The target is RsbS, a negative regulator of sigma-B from Vibrio.

Target sequence: MKKSISISQLQNVLVATIQVDLSDEVLDDFRLHLLEKVGSHSISGVLIDLSEVKTLDRADFDKLFTIVKTVQVMGRRCLFVGIRPGIAMALVNIGYQTEQLPCVQSIDDGLHLVGGAGD

Starting binder sequence: PPARRRVIIRMTKREAREILAAYRAGNLPARYRGPRTYDIAAAAYLLALYGDGPSDDELVDVDAA

In silico complex, binder last:
Amino acid sequence: MKKSISISQLQNVLVATIQVDLSDEVLDDFRLHLLEKVGSHSISGVLIDLSEVKTLDRADFDKLFTIVKTVQVMGRRCLFVGIRPGIAMALVNIGYQTEQLPCVQSIDDGLHLVGGAGD
Amino acid sequence: PPARRRVIIRMTKREAREILAAYRAGNLPARYRGPRTYDIAAAAYLLALYGDGPSDDELVDVDAA
């Protein structure tokens, strides 16, 4: 139960909350579970919530970014949520440009952007 | 994990983009170099990343802790 990334659905948007220690096994399981749900009906977007994550190593972020790109290839919007200063510093050091990272500050902002309703 | 307190850094979005470019080029002006260099770079990245609401020239307080 606590060994996997939680995926909730809010309207037509999937919300993945990163609250566990990440490993290759956790991230691989997350990728498969997320893409299965995205492939089902009525999903307009995905939010990957990093707001409780203080640090993240390069390999784990690269995998998360690859997952974001995969969801986008499937035709759905996918955004990070709540990147904290520790994550921001890591991104500066590994060279991710701000323009490469689709992100918002909060779940509410993400829902407005990817949900379509209420815009 | 190190104990941290709030570190508020004030800048504009235009300044944030300039700081990031200088940081990556290894050319950060001396006024930004020192014990707070990493906080300044993080704050600049966060402001450039989120940039919602303010114009490019509006000063914004960024919590870099």
């Amino acid at each position: 139960m606590k060994k996997s990334i939680s995926i909730s659905q809010l309207q037509n948007v999937l919300v993945a909350t990163i609250q566990v220690d990440l490993s290759d096994e956790v991230l691989d399981d997350f990728r498969l579970h997320l893409l299965e749900k995205v492939g089902s009906h009525s999903i307009s977007g995905v939010l990957i919530d990093l707001s409780e994550v203080k640090t993240l190593d390069r390999a784990d972020f690269d995998k998360l970014f690859t997952i974001v790109k995969t969801v986008q290839v499937m035709g759905r919007r996918c955004l990070f949520v709540g990147i904290r200063p520790g994550i921001a510093m890591a991104l500066v050091n590994i060279g991710y440009q701000t323009e490469q990272l689709p992100c918002v500050q909060s779940i509410d902002d993400g829902l407005h952007l990817v949900g379509g309703a209420g815009d | 994990p190190p104990a941290r307190r709030r570190v508020i850094i004030r800048m504009t979005k235009r300044e944030a983009r300039e700081i990031l470019a200088a940081y990556r080029a290894g050319n950060l002006p001396a006024r930004y170099r020192g014990p707070r260099t990493y906080d300044i770079a993080a704050a600049a990245y966060l402001l450039a990343l989120y940039g919602d609401g303010p114009s490019d020239d509006e000063l914004v307080d960024v919590d870099a802790a």

All structures and outcomes here are predictions, and none has been checked by experiment.

What happens with L49N, in the binder's second helix? Predicted affinity decreases, so the starting design remains the current lead. Asparagine puts a polar amide where leucine offers a hydrophobic side chain. Neither design is placed reliably on the target, so no particular contact can be blamed.

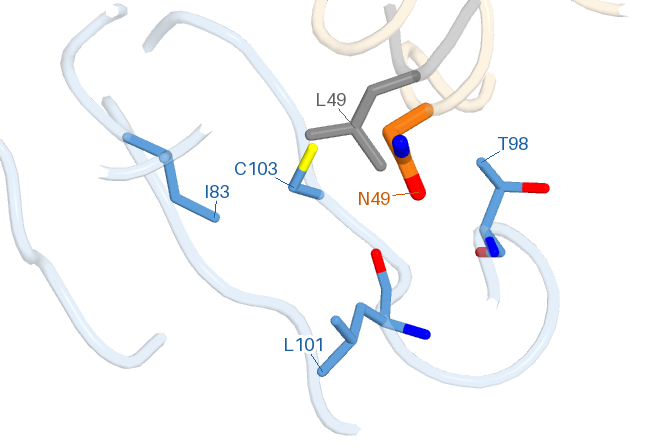
L49N with target I83, T98, L101 and C103, showing the old side chain in gray, the new one in orange and target residues in blue. Here and below, any dashes link polar atoms that lie close in one sampled model; the discussion ignores those that don't recur across predictions.

How does L49E fare at the same position? It comes out behind the current lead in the prediction. Glutamate brings a negative charge, which is costly to bury. The placement is again uncertain, but the two polar replacements together suggest that position 49 prefers a hydrophobic residue.

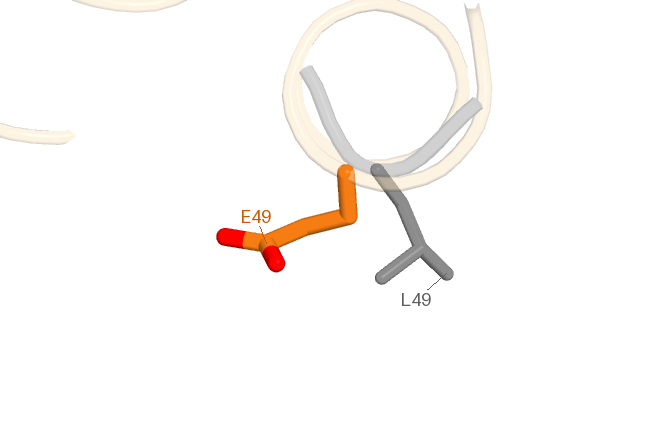
L49E, with the old binder overlaid on the new pose and no target residue near enough to draw.

What follows from pairing L20Y with Y23S in the binder's first helix? The pair lowers predicted affinity. One position gains an aromatic ring while another, about a turn away, loses one. Without a dependable model of the complex or either replacement tested alone, the cause stays open.

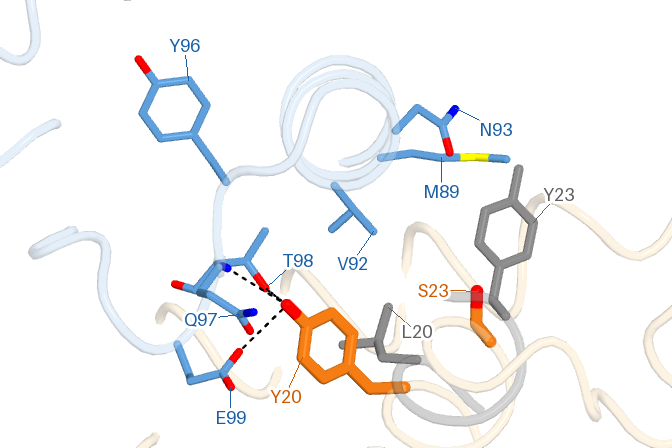
L20Y and Y23S with target M89, V92, N93 and Y96 to E99.

Does D52H, in a binder loop, make a difference? Predicted affinity is essentially unchanged, and the current lead stays. Trading a negative charge for a mostly neutral ring seems to matter little here, though there are no trustworthy contacts to say why.

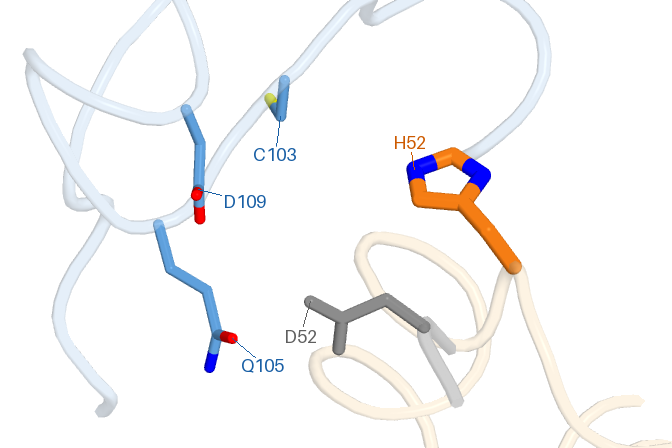
D52H with target C103, Q105 and D109.

What about R24K in the binder's first helix together with Y50F in its second? This mutant falls behind in the prediction. Lysine keeps the positive charge but has fewer ways to form hydrogen bonds, and phenylalanine keeps the ring but lacks the hydroxyl. Either loss could matter, and the uncertain poses cannot separate them.

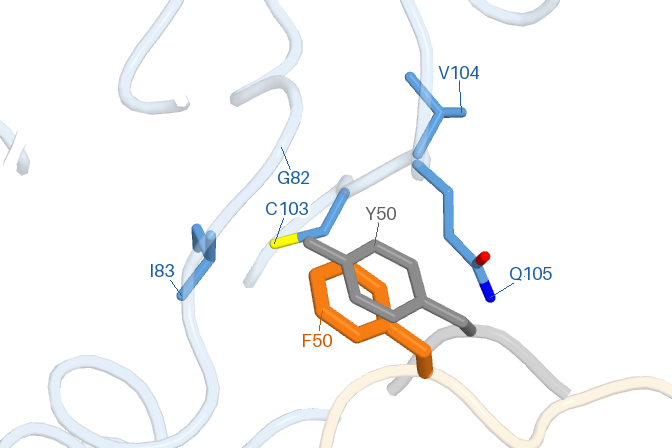
Y50F with target G82, I83, C103, V104 and Q105.

How does the binder respond to Y38A in its second helix and A65P at its C-terminus? Its predicted affinity decreases. The first replacement removes a large ring, and the second restricts the backbone at the end of the chain. Neither can be singled out, and the modelled placement is too doubtful to help.

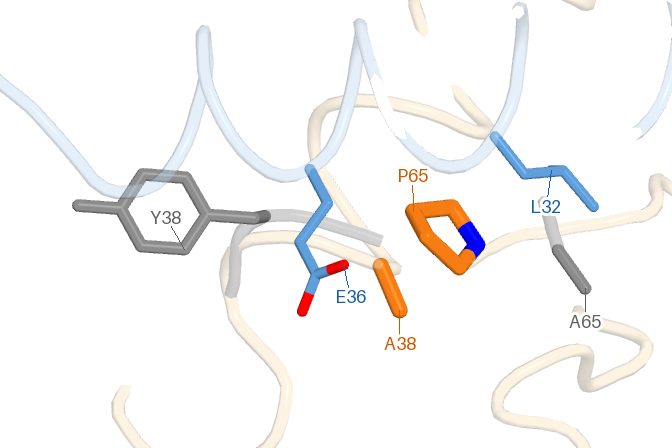
Y38A and A65P with target L32 and E36, the old binder overlaid on the new pose.

Where does A42E, in the binder's second helix, stand against the current lead? The prediction puts it behind. A methyl group gives way to a longer, charged side chain, so size or charge could be responsible. Neither complex is modelled well enough to tell.

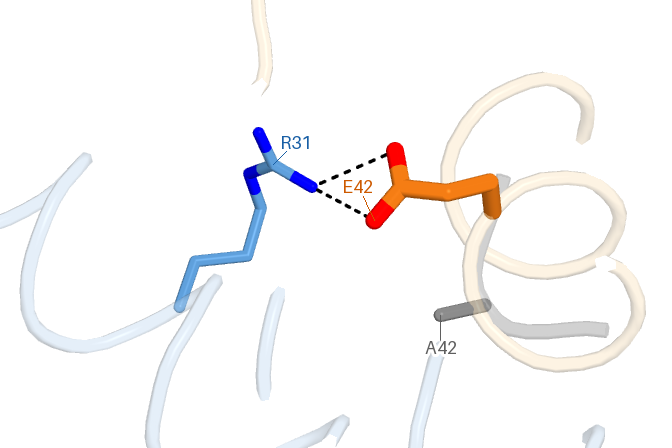
A42E with target R31, the old binder overlaid on the new pose.

What does Y45S do, one turn farther along that helix? It reduces predicted affinity. Serine retains a hydroxyl but has neither the reach nor the broad surface of tyrosine. The ring may therefore be useful, an inference from chemistry alone since the contacts are unresolved.

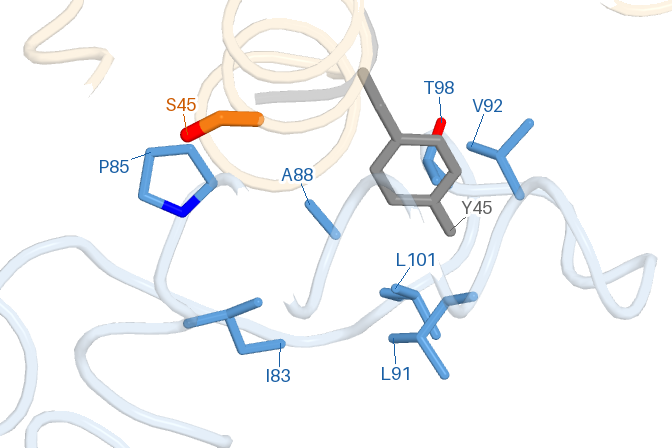
Y45S with target I83, P85, A88, L91, V92, T98 and L101.

And if the binder's second helix takes both Y38F and A42L? The mutant comes out behind in the prediction. Position 38 loses its hydroxyl while position 42 gains hydrophobic bulk. The result would fit a preference for a small residue at 42, but the paired replacements and unsettled pose leave that unproven.

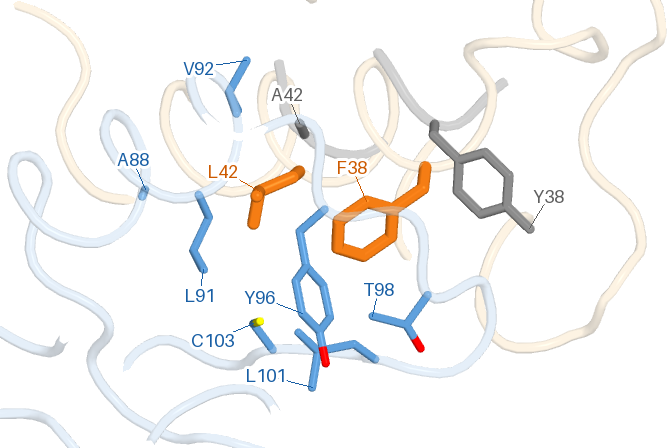
Y38F and A42L with target A88, L91, V92, Y96, T98, L101 and C103, the old binder overlaid on the new pose.

What is the effect of L49M with Y50R, side by side in the binder's second helix? Predicted affinity goes down. Methionine is hydrophobic but more flexible than leucine, and arginine replaces an aromatic ring with a long, charged chain. No reliable contacts show which of the two is responsible.

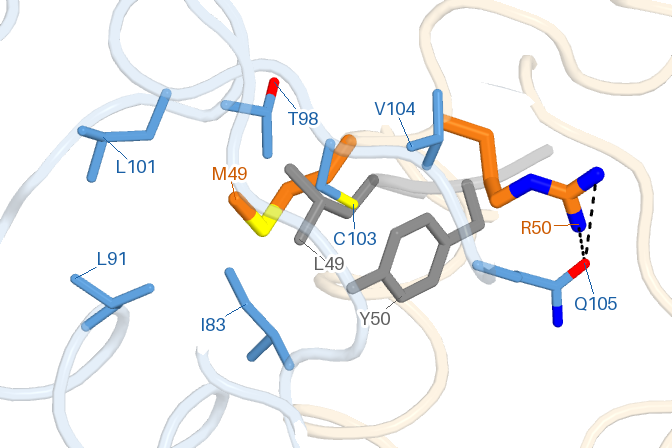
L49M and Y50R with target I83, L91, T98, L101 and C103 to Q105.

How does the binder fare with A42M alone? It trails the current lead in the prediction, and its placement remains uncertain. Methionine is uncharged, so charge cannot account for every loss at this position. Glutamate, leucine and methionine are all larger than alanine, which makes size the likelier common cause.

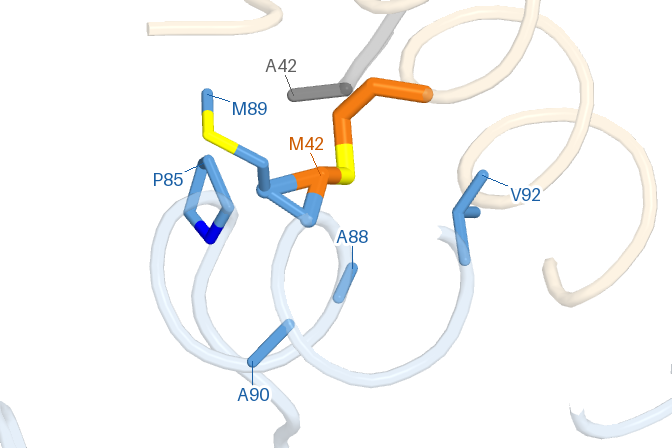
A42M with target P85, A88, M89, A90 and V92.

What happens when A41V and Y45F are combined in the binder's second helix? Predicted affinity increases, and this mutant becomes the current lead. The starting design has no dependable pose, whereas this one has contacts that can be read. Binder V41 rests against target M89 and V92, and binder F45 lies among target A88, L91, V92, T98 and L101.

This largely hydrophobic patch plausibly suits both replacements. Valine adds nonpolar surface, and phenylalanine keeps the ring that Y45S removes while dropping a hydroxyl that could be costly to bury. Neither is tested alone, so the credit belongs to the pair, and both are carried forward.

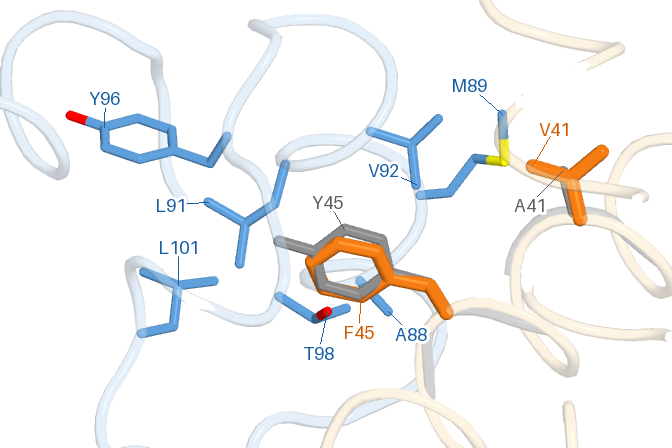
A41V and Y45F with target A88, M89, L91, V92, Y96, T98 and L101.

What does Y38N, earlier in the same helix, do to the current lead? The mutant comes out ahead in the prediction, and the replacement is kept. Binder residue 38 touches target M89 as either tyrosine or asparagine, so the contacts do not explain the gain. A compact polar side chain may sit more comfortably there. The earlier Y38A and Y38F mutants say little about this, since each carries a second replacement and is built on the starting design.

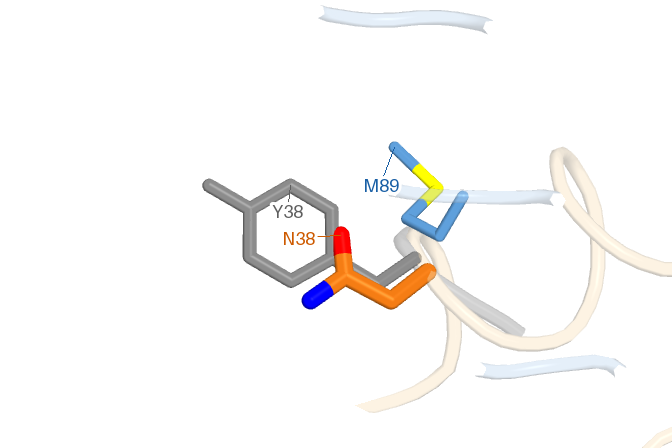
Y38N with target M89.

How does A48L, also in the binder's second helix, compare? Predicted affinity rises, making this mutant the current lead. Both alanine and leucine meet target T98, but leucine has more nonpolar surface to lay against it. In the first helix, binder L20 also gains a contact with target V92. The benefit may thus come from fuller local packing, a small shift in how the binder sits, or both.

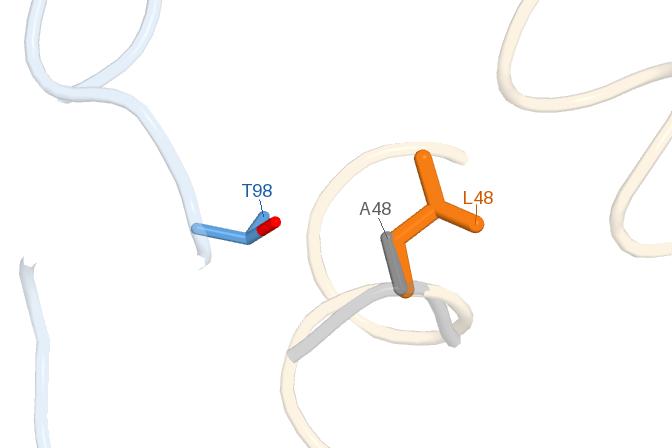
A48L with target T98.

What comes of R24F in the binder's first helix? Predicted affinity decreases, so R24 stays. The arginine forms hydrogen bonds with target Q97 and the backbone of target Y96. Phenylalanine leans against target V92 and Q97 but cannot make those bonds. Elsewhere, binder L20 loses contact with target V92, and binder A42 with target P85. This target loop seems better served by a hydrogen-bond donor than by an aromatic ring.

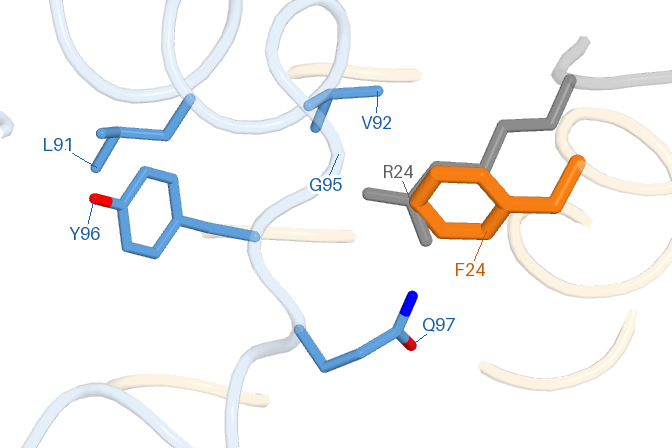
R24F with target L91, V92, G95, Y96 and Q97.

Where does A42D, in the binder's second helix, leave the design? It comes out far behind in the prediction, and the current lead is retained. Alanine sits against target P85. Aspartate keeps that contact, reaches target M89 and forms a hydrogen bond to its backbone, while binder L46 loses contact with target I83.

A new hydrogen bond evidently does not guarantee a predicted gain. As with the other replacements at 42, the extra bulk may disturb the fit, and placing a charge against a nonpolar surface probably adds to the cost.

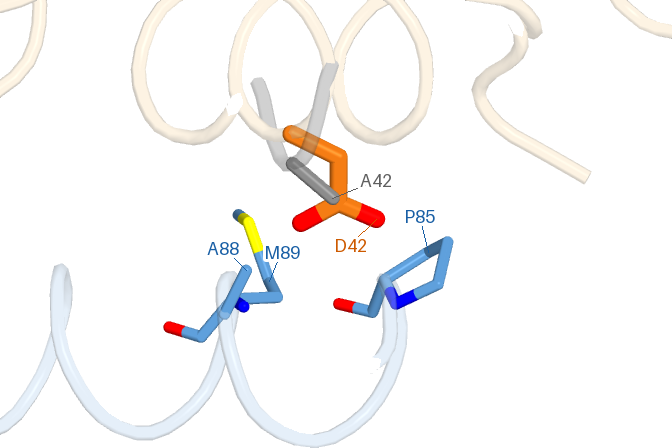
A42D with target P85, A88 and M89.

The best design overall carries Y38N, A41V, Y45F and A48L. It comes out far ahead of the start in the prediction, and its interface is modelled with confidence.

Final binder sequence: PPARRRVIIRMTKREAREILAAYRAGNLPARYRGPRTNDIVAAAFLLLLYGDGPSDDELVDVDAA

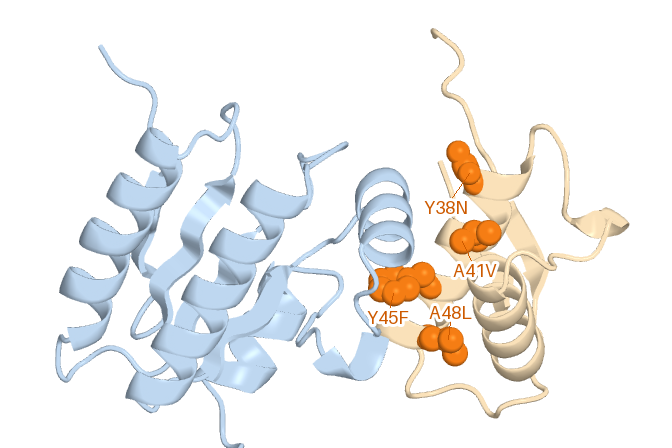
The whole final complex, with the target in pale blue, the binder in pale orange and the side chains of Y38N, A41V, Y45F and A48L as orange spheres.

Against RsbS, the predictions favor a binder whose second helix presents a closely fitted hydrophobic face. At its center, binder F45 lays an aromatic ring among target A88, L91, V92, T98 and L101, and its partner V41 supplies a compact nonpolar side chain for target M89 and V92. Binder leucines extend this face: L46 meets target I83, P85 and A88, L48 meets target T98, and L49 meets target I83, T98, L101 and C103. Binder position 42, against target P85, does best with a small alanine, and position 38, beside target M89, does better with asparagine than with tyrosine.

Around this face, the favored design combines packing with hydrogen bonds. Binder R24 offers a long donor side chain to target Q97 and the Y96 backbone. Binder Y23 touches target M89 and V92 and bonds to N93, with binder L20 also resting on V92. Binder Y50 bonds to the backbone of target I83 and lies along C103 to Q105. The case for L20, Y23, L46 and Y50 rests mainly on these modelled contacts, since none is replaced alone.

The predictions argue against larger or charged residues at binder position 42, polar residues at 49, shrinking the ring at 45 to serine, and exchanging the hydrogen bonds of R24 for aromatic packing.